# Side-chain substitutions in a minibinder against a cupin domain

A phenylalanine near the amino terminus of the target, a cupin type-1 domain-containing protein from Rotaria, lay where a helix and a strand of a 91-residue minibinder converged. All structures and effects on binding described here were computed by a structure prediction model, and none was measured.

Target sequence: MSSTTSKPINIVFSRNEPRLRKRTTCGDLYTLTSNEFPILKNLSIQRLALQVGGVREPHWHGNANKIIYCLSGSALITIVGNQGEYNTFGITVGQAFFVPSGYAHHVENVRKDAISEFIIGLSHELPEEFNFSMTFGPMSDKVLGNTFRLH

Starting binder: MSKISKEINKLMKAIAAELLIMLDDDDERAEEILDKIVDIFHKAFGMTDEEKDELKKHNRKVLKKMRKKAKKDKDGDPVLKITEDEFEELD

Structure prediction before any mutation:
């Protein structure tokens, strides 16, 4: 029988918490999962700040639904559904949208003069992420050319 | 409280903490944003009017408690350091 004595886990919410930040070419993505905050069962949180001209590349989550709320700025969104269905639409401050699990989507900051910021909720404590570069990067030029008819 | 309400409450507390950090001392704006997010949940997920109203009241109480616990770092930016027990006990 193992002995379990542990200190309380402290979570730090701060603008620049380095343990949660991933700097990307499009801006900053902060992710809080059950790895950092174990009470987050069935839930994780992200903050996304897109630089001018920044794009959150096409991606999807295999195990999580997502809600995205625009805190500042504005964005162009594309959500790709089943069998080639898709929607492209704009959002601005105060608007949100829902992305079902498995639906690929991308977010483009359309402000020419400001970052665009979002709060994101995901319905899983350790969301899977699949993105365009990881999915298509290993594919041969022949597979990509035939798939997208880029001869 | 239903399972759905418990999960939504947990999400709202996490969002409130993030808004507190992002909006500095502008808690009135944070409250307005939390209200808007609750309205979105009400429309999208079939939350009752009573659940909506109670969640909005709860969010205001949570934000006030978090503001009292928050500190400033060396750059003057807000920081909220909280244990899991403290987070769960926010009501």
């Amino acid at each position: 029988m193992s002995s379990t004595t542990s200190k309380p886990i402290n979570i730090v919410f701060s603008r620049n918490e380095p343990r949660l930040r991933k700097r990307t070419t499009c801006g900053d993505l902060y992710t809080l999962t059950s790895n950092e905050f174990p009470i987050l069962k069935n839930l994780s949180i992200q903050r996304l700040a897109l630089q001018v001209g920044g794009v959150r590349e096409p991606h999807w989550h295999g195990n999580a639904n997502k809600i995205i709320y625009c805190l500042s700025g504005s964005a162009l969104i594309t959500i790709v559904g089943n069998q080639g269905e898709y929607n492209t639409f704009g959002i601005t401050v105060g608007q949100a949208f829902f992305v079902p699990s498995g639906y690929a989507h991308h977010v483009e900051n359309v402000r020419k003069d400001a970052i665009s910021e979002f709060i994101i909720g995901l319905s899983h404590e350790l969301p899977e992420e699949f993105n365009f570069s990881m999915t298509f990067g290993p594919m041969s030029d022949k597979v990509l050319g035939n798939t997208f008819r880029l001869h | 409280m239903s399972k759905i309400s418990k999960e939504i409450n947990k999400l709202m507390k996490a969002i409130a903490a993030e808004l507190l950090i992002m909006l500095d001392d502008d808690d009135e704006r944070a409250e307005e944003i939390l209200d808007k997010i609750v309205d979105i949940f009400h429309k999208a997920f079939g939350m009752t009017d009573e659940e909506k109203d109670e969640l909005k009241k709860h969010n205001r109480k949570v934000l006030k408690k978090m503001r009292k616990k928050a500190k400033k770092d060396k750059d003057g930016d807000p920081v909220l350091k909280i244990t899991e027990d403290e987070f769960e006990e926010l009501d």

The binder's first helix crossed this residue, target Phe13, and the nearby Leu43 and Ile45. Its second helix covered target Ile67 and Tyr69, its second strand paired with the target backbone at Ile11 and Phe13, and its fourth helix met the target loop around Ile39. Each design was made from the running best, initially the starting binder, and compared with it.

## 1. Positions 19, 24 and 37

The first design changed leucine 19 to asparagine, aspartate 24 to proline and isoleucine 37 to leucine. The original residues had, respectively, touched target Leu71, formed a salt bridge with target Arg15 and rested on target Tyr69. Predicted affinity fell, and the starting binder was kept. The variant could not be placed reliably, although losing both a nonpolar contact and a charge pair was a plausible cause.

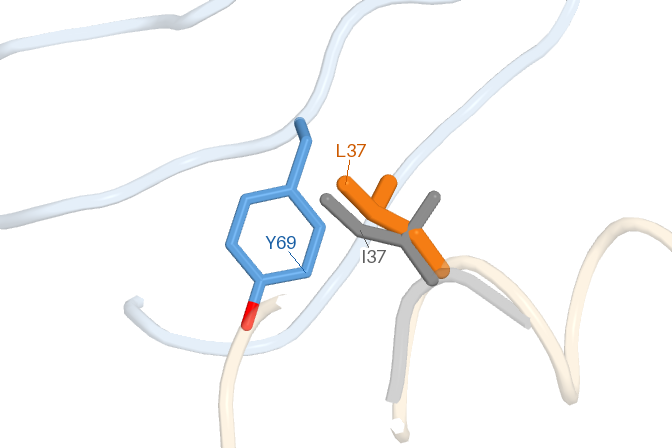
Isoleucine 37 (gray) to leucine (orange), overlaid on the earlier pose beside target Tyr69 (blue). Only one of the repeated predictions is pictured each time, with dashes for its possible hydrogen bonds; the text goes by what most predictions agree on, which may be fewer bonds.

## 2. Positions 40, 81 and 83

Isoleucine 40 to threonine altered a contact with target Tyr69 and Ala96, lysine 81 to glutamate one with target Asn10 and Val12, and threonine 83 to serine one with target Pro8. This design was superior by the score and became the running best.

Binder Glu81 added a hydrogen bond to target Asn10, Thr40 lay against target Ile67 and Ala96, and Ser83 made only glancing contacts. Binder Lys10 gained a hydrogen bond to the backbone of target Lys41, while Glu84 lost one to target Ile9. The new bonds may have contributed, but no substitution was tested alone.

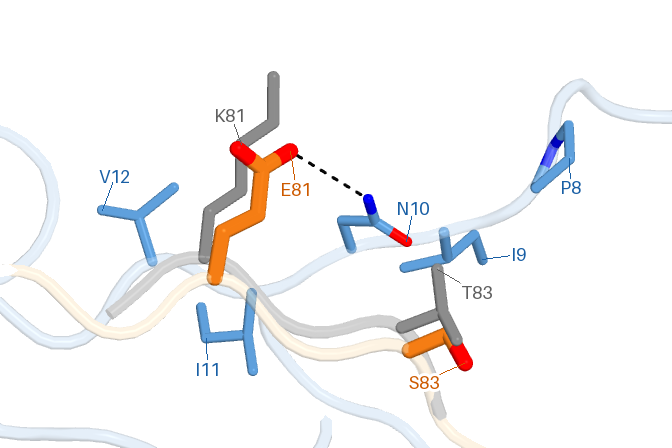
Lysine 81 to glutamate and threonine 83 to serine, beside target Pro8 through Val12.

## 3. Positions 82 and 87

Isoleucine 82 to histidine was paired with phenylalanine 87 to isoleucine. Binder Ile82 had touched target Phe13 and shared a backbone hydrogen bond with target Ile11, while Phe87 had covered target Phe37 and Ile39. Computed binding went down sharply, and both were discarded. No dependable arrangement emerged; a polar ring and a smaller side chain probably suited this hydrophobic patch poorly.

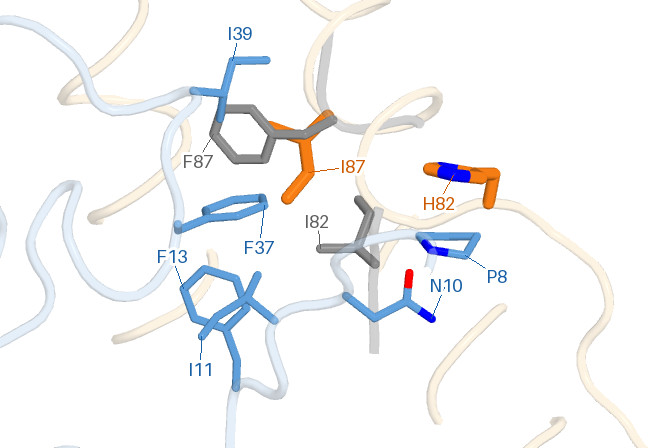
Isoleucine 82 to histidine and phenylalanine 87 to isoleucine, overlaid on the earlier pose near target Ile11, Phe13, Phe37 and Ile39.

## 4. Position 41

A single substitution, phenylalanine 41 to tryptophan, enlarged a ring that touched target Ile67. Predicted affinity was essentially unchanged, so the running best stood. Tryptophan kept that contact, and binder Glu18 lost its packing against target Arg47. The larger ring apparently fitted without finding another partner.

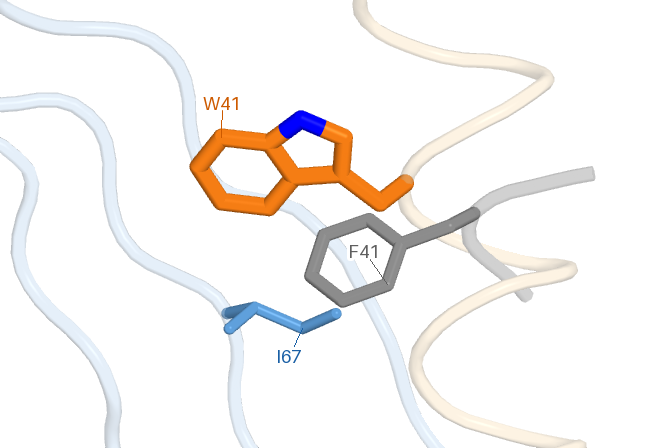
Phenylalanine 41 to tryptophan, beside target Ile67.

## 5. Positions 21 and 37

This design combined isoleucine 21 to glutamate with isoleucine 37 to tryptophan. The former isoleucine had lain across target Phe13, Ser14 and Arg15, and the latter against target Tyr69. The pair was expected to hurt binding and was dropped. With the binder's placement uncertain, either a charge beside target Phe13 or crowding at target Tyr69 could have been responsible.

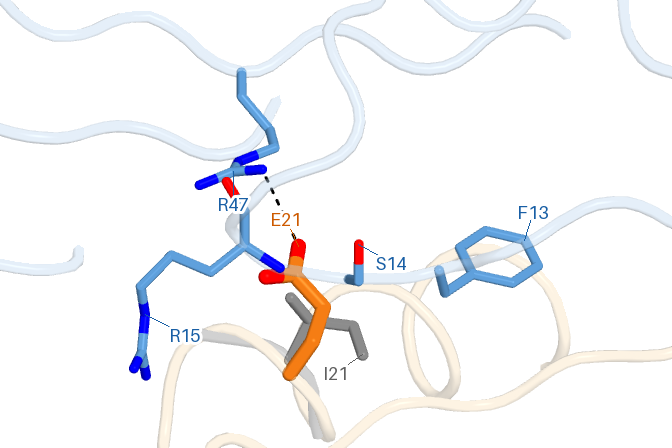
Isoleucine 21 to glutamate, with target Phe13, Ser14, Arg15 and Arg47.

## 6. Positions 14 and 17

Alanine 14 to methionine and alanine 17 to arginine lengthened side chains that touched target Ile45 and Phe13, respectively. Predicted affinity decreased greatly, and neither was kept. The model did not settle on a binding geometry. Long side chains here may have kept the first helix from lying close to the target.

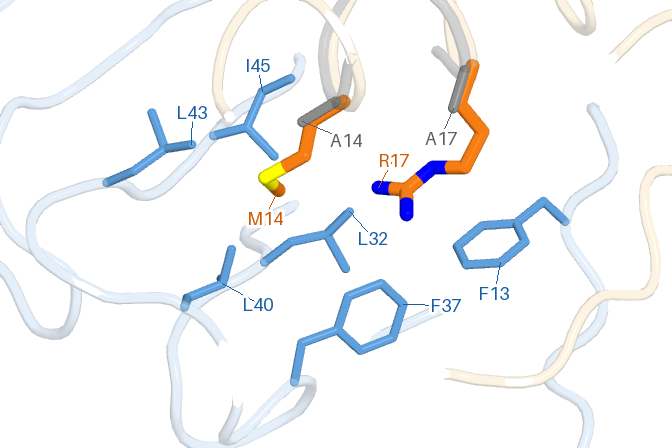
Alanine 14 to methionine and alanine 17 to arginine, near target Phe13, Leu43 and Ile45.

## 7. Positions 33, 41 and 80

The substitutions were isoleucine 33 to methionine, phenylalanine 41 to glutamine and leucine 80 to glutamine. Binder Ile33 had contacted target Tyr69 and Leu71, Phe41 had met target Ile67, and Leu80 had engaged target Phe13 through backbone and side chain. The design was far inferior by the score and was set aside. Its contacts could not be trusted, but placing two polar amides against nonpolar surfaces was a likely cost.

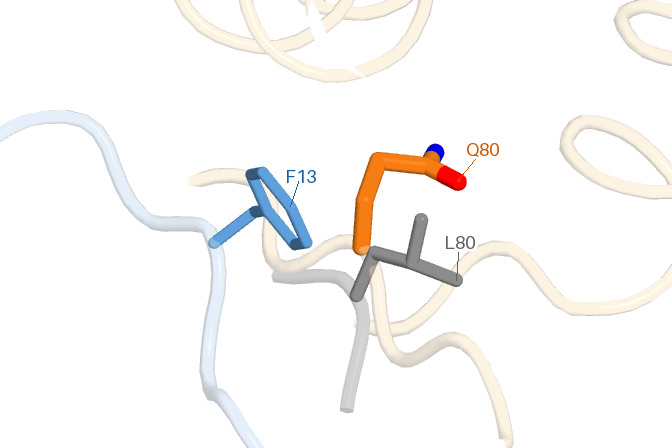
Leucine 80 to glutamine, overlaid on the earlier pose beside target Phe13.

## 8. Position 21

Isoleucine 21 to valine removed one carbon from the side chain touching target Phe13, Ser14 and Arg15. Predicted affinity rose, and valine was carried forward. It retained the first two contacts and the backbone hydrogen bond to target Arg15, but no longer pressed against that arginine. The shorter group may have eased crowding while staying nonpolar.

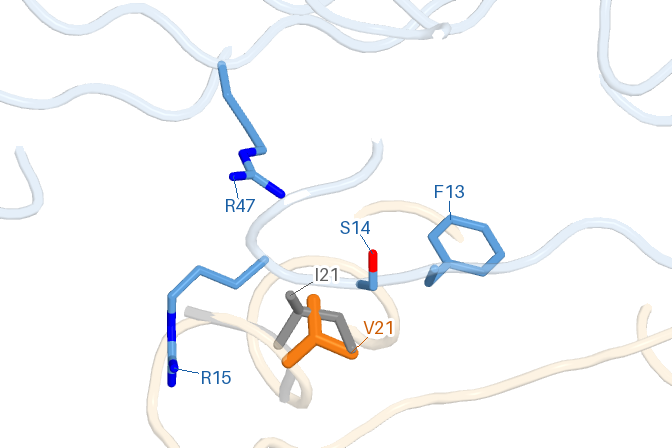
Isoleucine 21 to valine, with target Phe13, Ser14, Arg15 and Arg47.

## 9. Positions 15 and 41

Isoleucine 15 to phenylalanine accompanied phenylalanine 41 to leucine. In the running best, binder Ile15 only grazed target Ile45 and Ile119, and Phe41 touched target Ile67. Computed binding went up markedly, making this the running best.

Binder Phe15 reached target Ile45, Ile67, Ile119, Ile120 and Gly121, while Leu41 preserved the contact with target Ile67. Glycine in a strand can leave a hollow for an aromatic ring, and filling such a space was a plausible explanation, although the two substitutions were not separated.

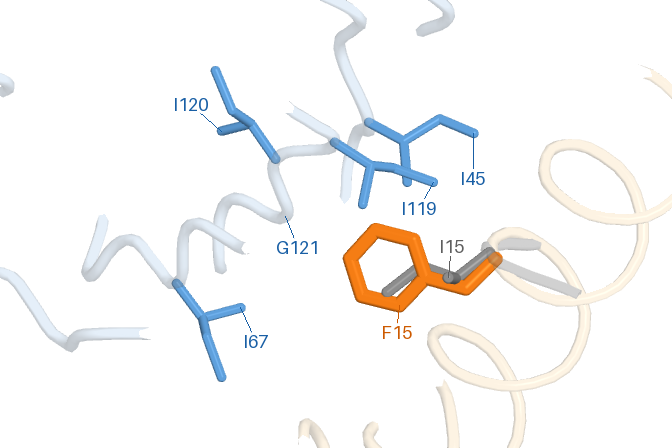
Isoleucine 15 to phenylalanine, among target Ile45, Ile67, Ile119, Ile120 and Gly121.

## 10. Positions 14 and 80

Alanine 14 to phenylalanine and leucine 80 to tryptophan added bulk at contacts with target Ile45 and Phe13, respectively. Predicted affinity fell steeply, and the running best was retained. Binder Trp80 kept leucine's interactions, and Phe14 touched target Phe13, Ile39, Leu40, Leu43 and Ile45. However, binder Lys10 lost its hold on target Leu40 and Lys41, suggesting that the added bulk disturbed the fit against this loop despite making more contacts.

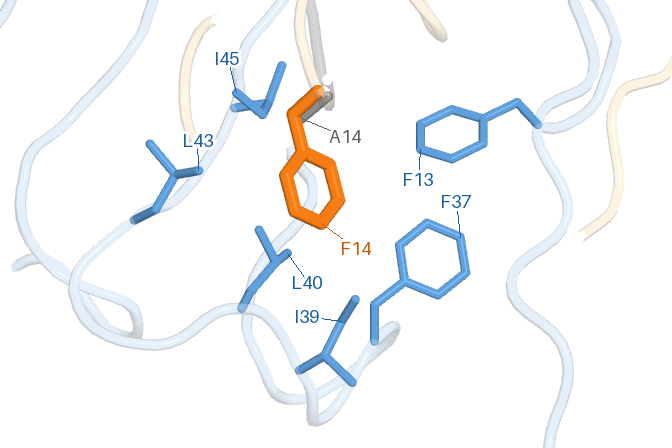
Alanine 14 to phenylalanine, among target Phe13, Ile39, Leu40, Leu43 and Ile45.

## 11. Positions 19, 22 and 44

This design changed leucine 19 to valine, methionine 22 to glutamate and alanine 44 to glutamine. Binder Leu19 had touched target Ile119, Met22 target Arg47 and Leu71, and Ala44 target Phe98. A large decrease in predicted affinity ruled the set out.

Binder Glu22 formed a salt bridge with target Arg47 but left Leu71, Val19 scarcely reached target Ile119, and Gln44 stayed on target Phe98. Binder Phe15 also lost target Ile45. The new charge pair seemingly could not offset the weaker hydrophobic packing.

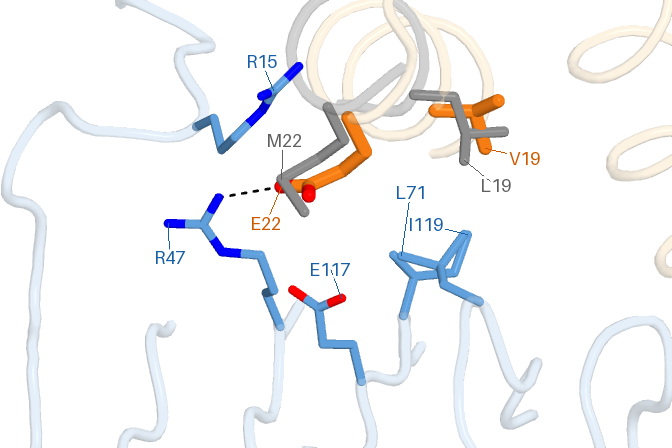
Methionine 22 to glutamate and leucine 19 to valine, near target Arg47, Leu71 and Ile119.

## 12. Positions 17 and 77

Alanine 17 to isoleucine modified a contact with target Phe13, and aspartate 77 to glutamate lengthened a salt-bridge partner of target Arg15. The pair was expected to help binding and entered the running best. Both interactions persisted, and binder Met22 gained packing and a backbone hydrogen bond with target Arg15, though some first-helix contacts disappeared. Fuller coverage of the ring or a better-placed arginine may have accounted for the gain.

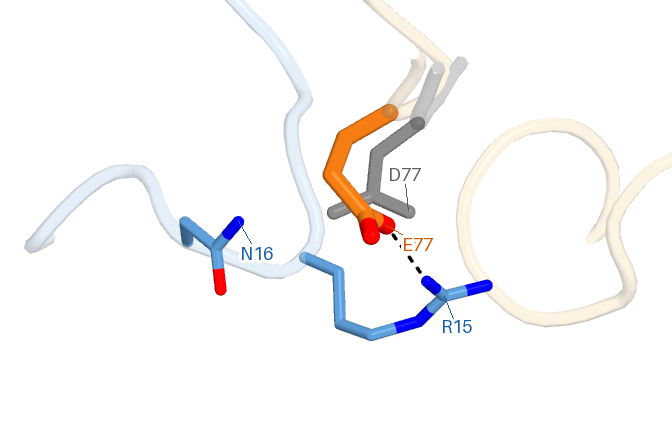
Aspartate 77 to glutamate, beside target Arg15 and Asn16.

## 13. Positions 7 and 36

Glutamate 7 to leucine replaced a residue that brushed target Asn42, and lysine 36 to threonine one that rested on target Tyr69. Computed binding stayed about level, and neither was adopted. Binder Leu7 contacted target Asn42 and Leu43, while Thr36 remained on the tyrosine. The added packing brought no evident net benefit.

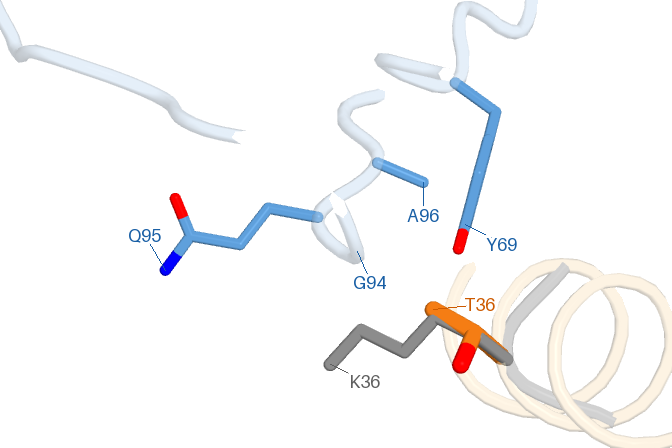
Lysine 36 to threonine, near target Tyr69, Gly94, Gln95 and Ala96.

## 14. Positions 33 and 77

Isoleucine 33 to threonine altered a contact with target Tyr69, and glutamate 77 to tyrosine replaced an acid paired with target Arg15. The result was much inferior by the score and was not retained. Binder Thr33 hydrogen-bonded to target Tyr69, while Tyr77 lay against target Arg15 without a salt bridge. Loss of that charge pair, or of nonpolar bulk at position 33, probably outweighed the new bond.

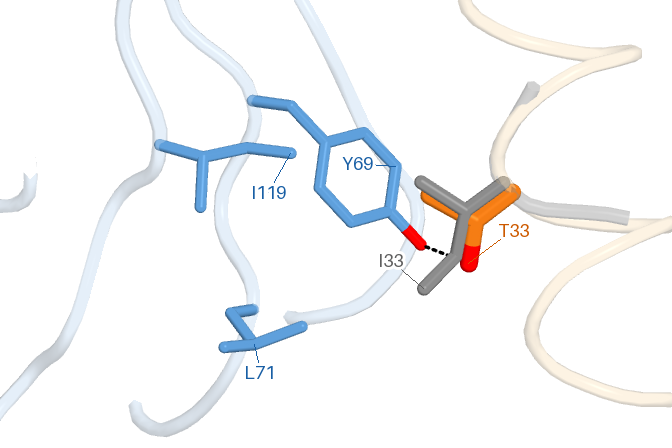
Isoleucine 33 to threonine, with target Tyr69, Leu71 and Ile119.

## 15. Positions 36 and 85

Lysine 36 to valine, at a contact with target Tyr69, came with aspartate 85 to serine, at a position lacking any consistent target partner. Predicted affinity hardly moved, leaving the running best in place. Binder Val36 still touched the tyrosine and Ser85 remained unengaged, suggesting that neither charge was essential.

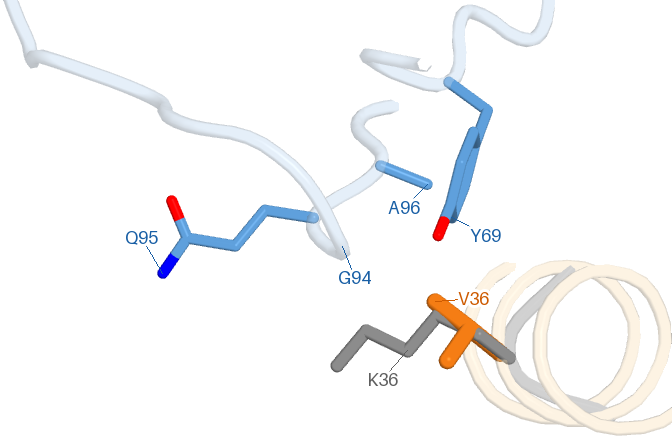
Lysine 36 to valine, near target Tyr69, Gly94, Gln95 and Ala96.

## 16. Positions 14, 37 and 69

The substitutions were alanine 14 to leucine, isoleucine 37 to threonine and lysine 69 to methionine. Binder Ala14 had touched target Ile45, Ile37 had touched target Tyr69, and Lys69 had no lasting target contact. Computed binding went down substantially, and all were discarded.

Binder Leu14 reached target Phe13, Leu43 and Ile45, Thr37 only skimmed target Ile67 and Tyr69, and Met69 found no partner. Binder Lys10 lost its hydrogen bonds to the target loop, again suggesting crowding at position 14, though looser packing at 37 may also have mattered.

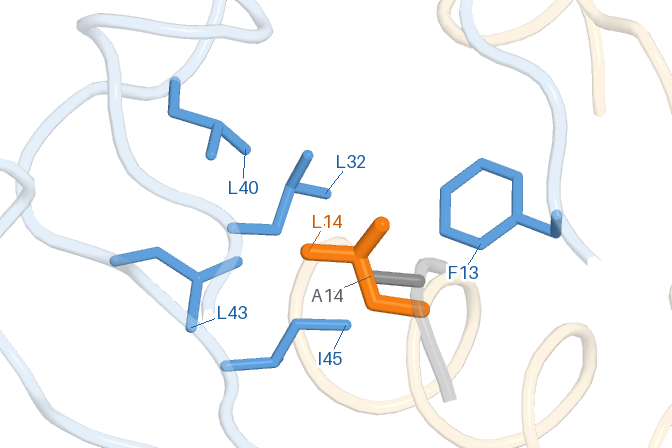
Alanine 14 to leucine, among target Phe13, Leu40, Leu43 and Ile45.

## 17. Positions 15, 21 and 84

Phenylalanine 15 to lysine was combined with valine 21 to threonine and glutamate 84 to aspartate. Binder Phe15 had occupied the patch around target Ile119, Val21 had met target Phe13 through Arg15, and Glu84 had touched target Ile9 and Phe37 through Ile39, hydrogen-bonding to the latter's backbone. Predicted affinity fell heavily, and the running best stood. No reliable complex was obtained, but burying a lysine charge among isoleucines was a likely penalty.

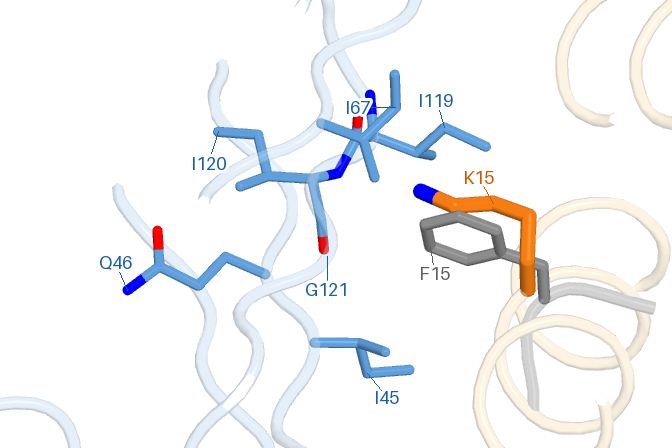
Phenylalanine 15 to lysine, overlaid on the earlier pose among target Ile45, Ile67 and Ile119.

## The resulting binder and the target's preferences

Design 12 was the best overall, with a confidently modelled interface and predicted affinity far above that of the starting binder. It had acquired Phe15, Ile17, Val21, Thr40, Leu41, Glu77, Glu81 and Ser83.

Final binder: MSKISKEINKLMKAFAIELLVMLDDDDERAEEILDKIVDTLHKAFGMTDEEKDELKKHNRKVLKKMRKKAKKDKDGEPVLEISEDEFEELD

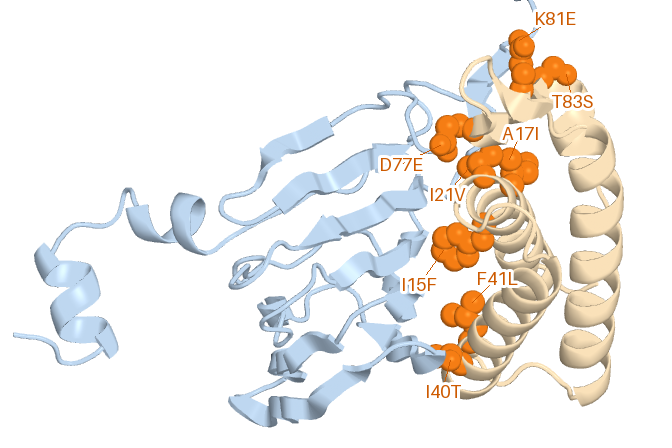
The final complex, with the target pale blue, the binder pale orange and side chains differing from the start as orange spheres.

The predictions favored a hydrophobic first helix with closely matched side-chain sizes: an aromatic ring at binder position 15 against target Ile45, Ile67 and Ile119, alanine at 14, and isoleucine at 17 and valine at 21 beside target Phe13. They also favored retaining nonpolar residues at binder positions 19, 22, 33, 37, 41, 80, 82 and 87. Around this core, the preferred design had acids at 24 and 77 facing target Arg15, backbone pairing through 80 and 82, and hydrogen bonds from binder Lys10 and Glu84 to the target's Ile39 loop. Binder positions 7, 36 and 85 appeared tolerant.

Most substitutions came in groups, so these preferences were largely inferred. The predictions argued against enlarging binder position 14, putting polar or charged groups on the hydrophobic patches, and giving up the salt bridges to target Arg15.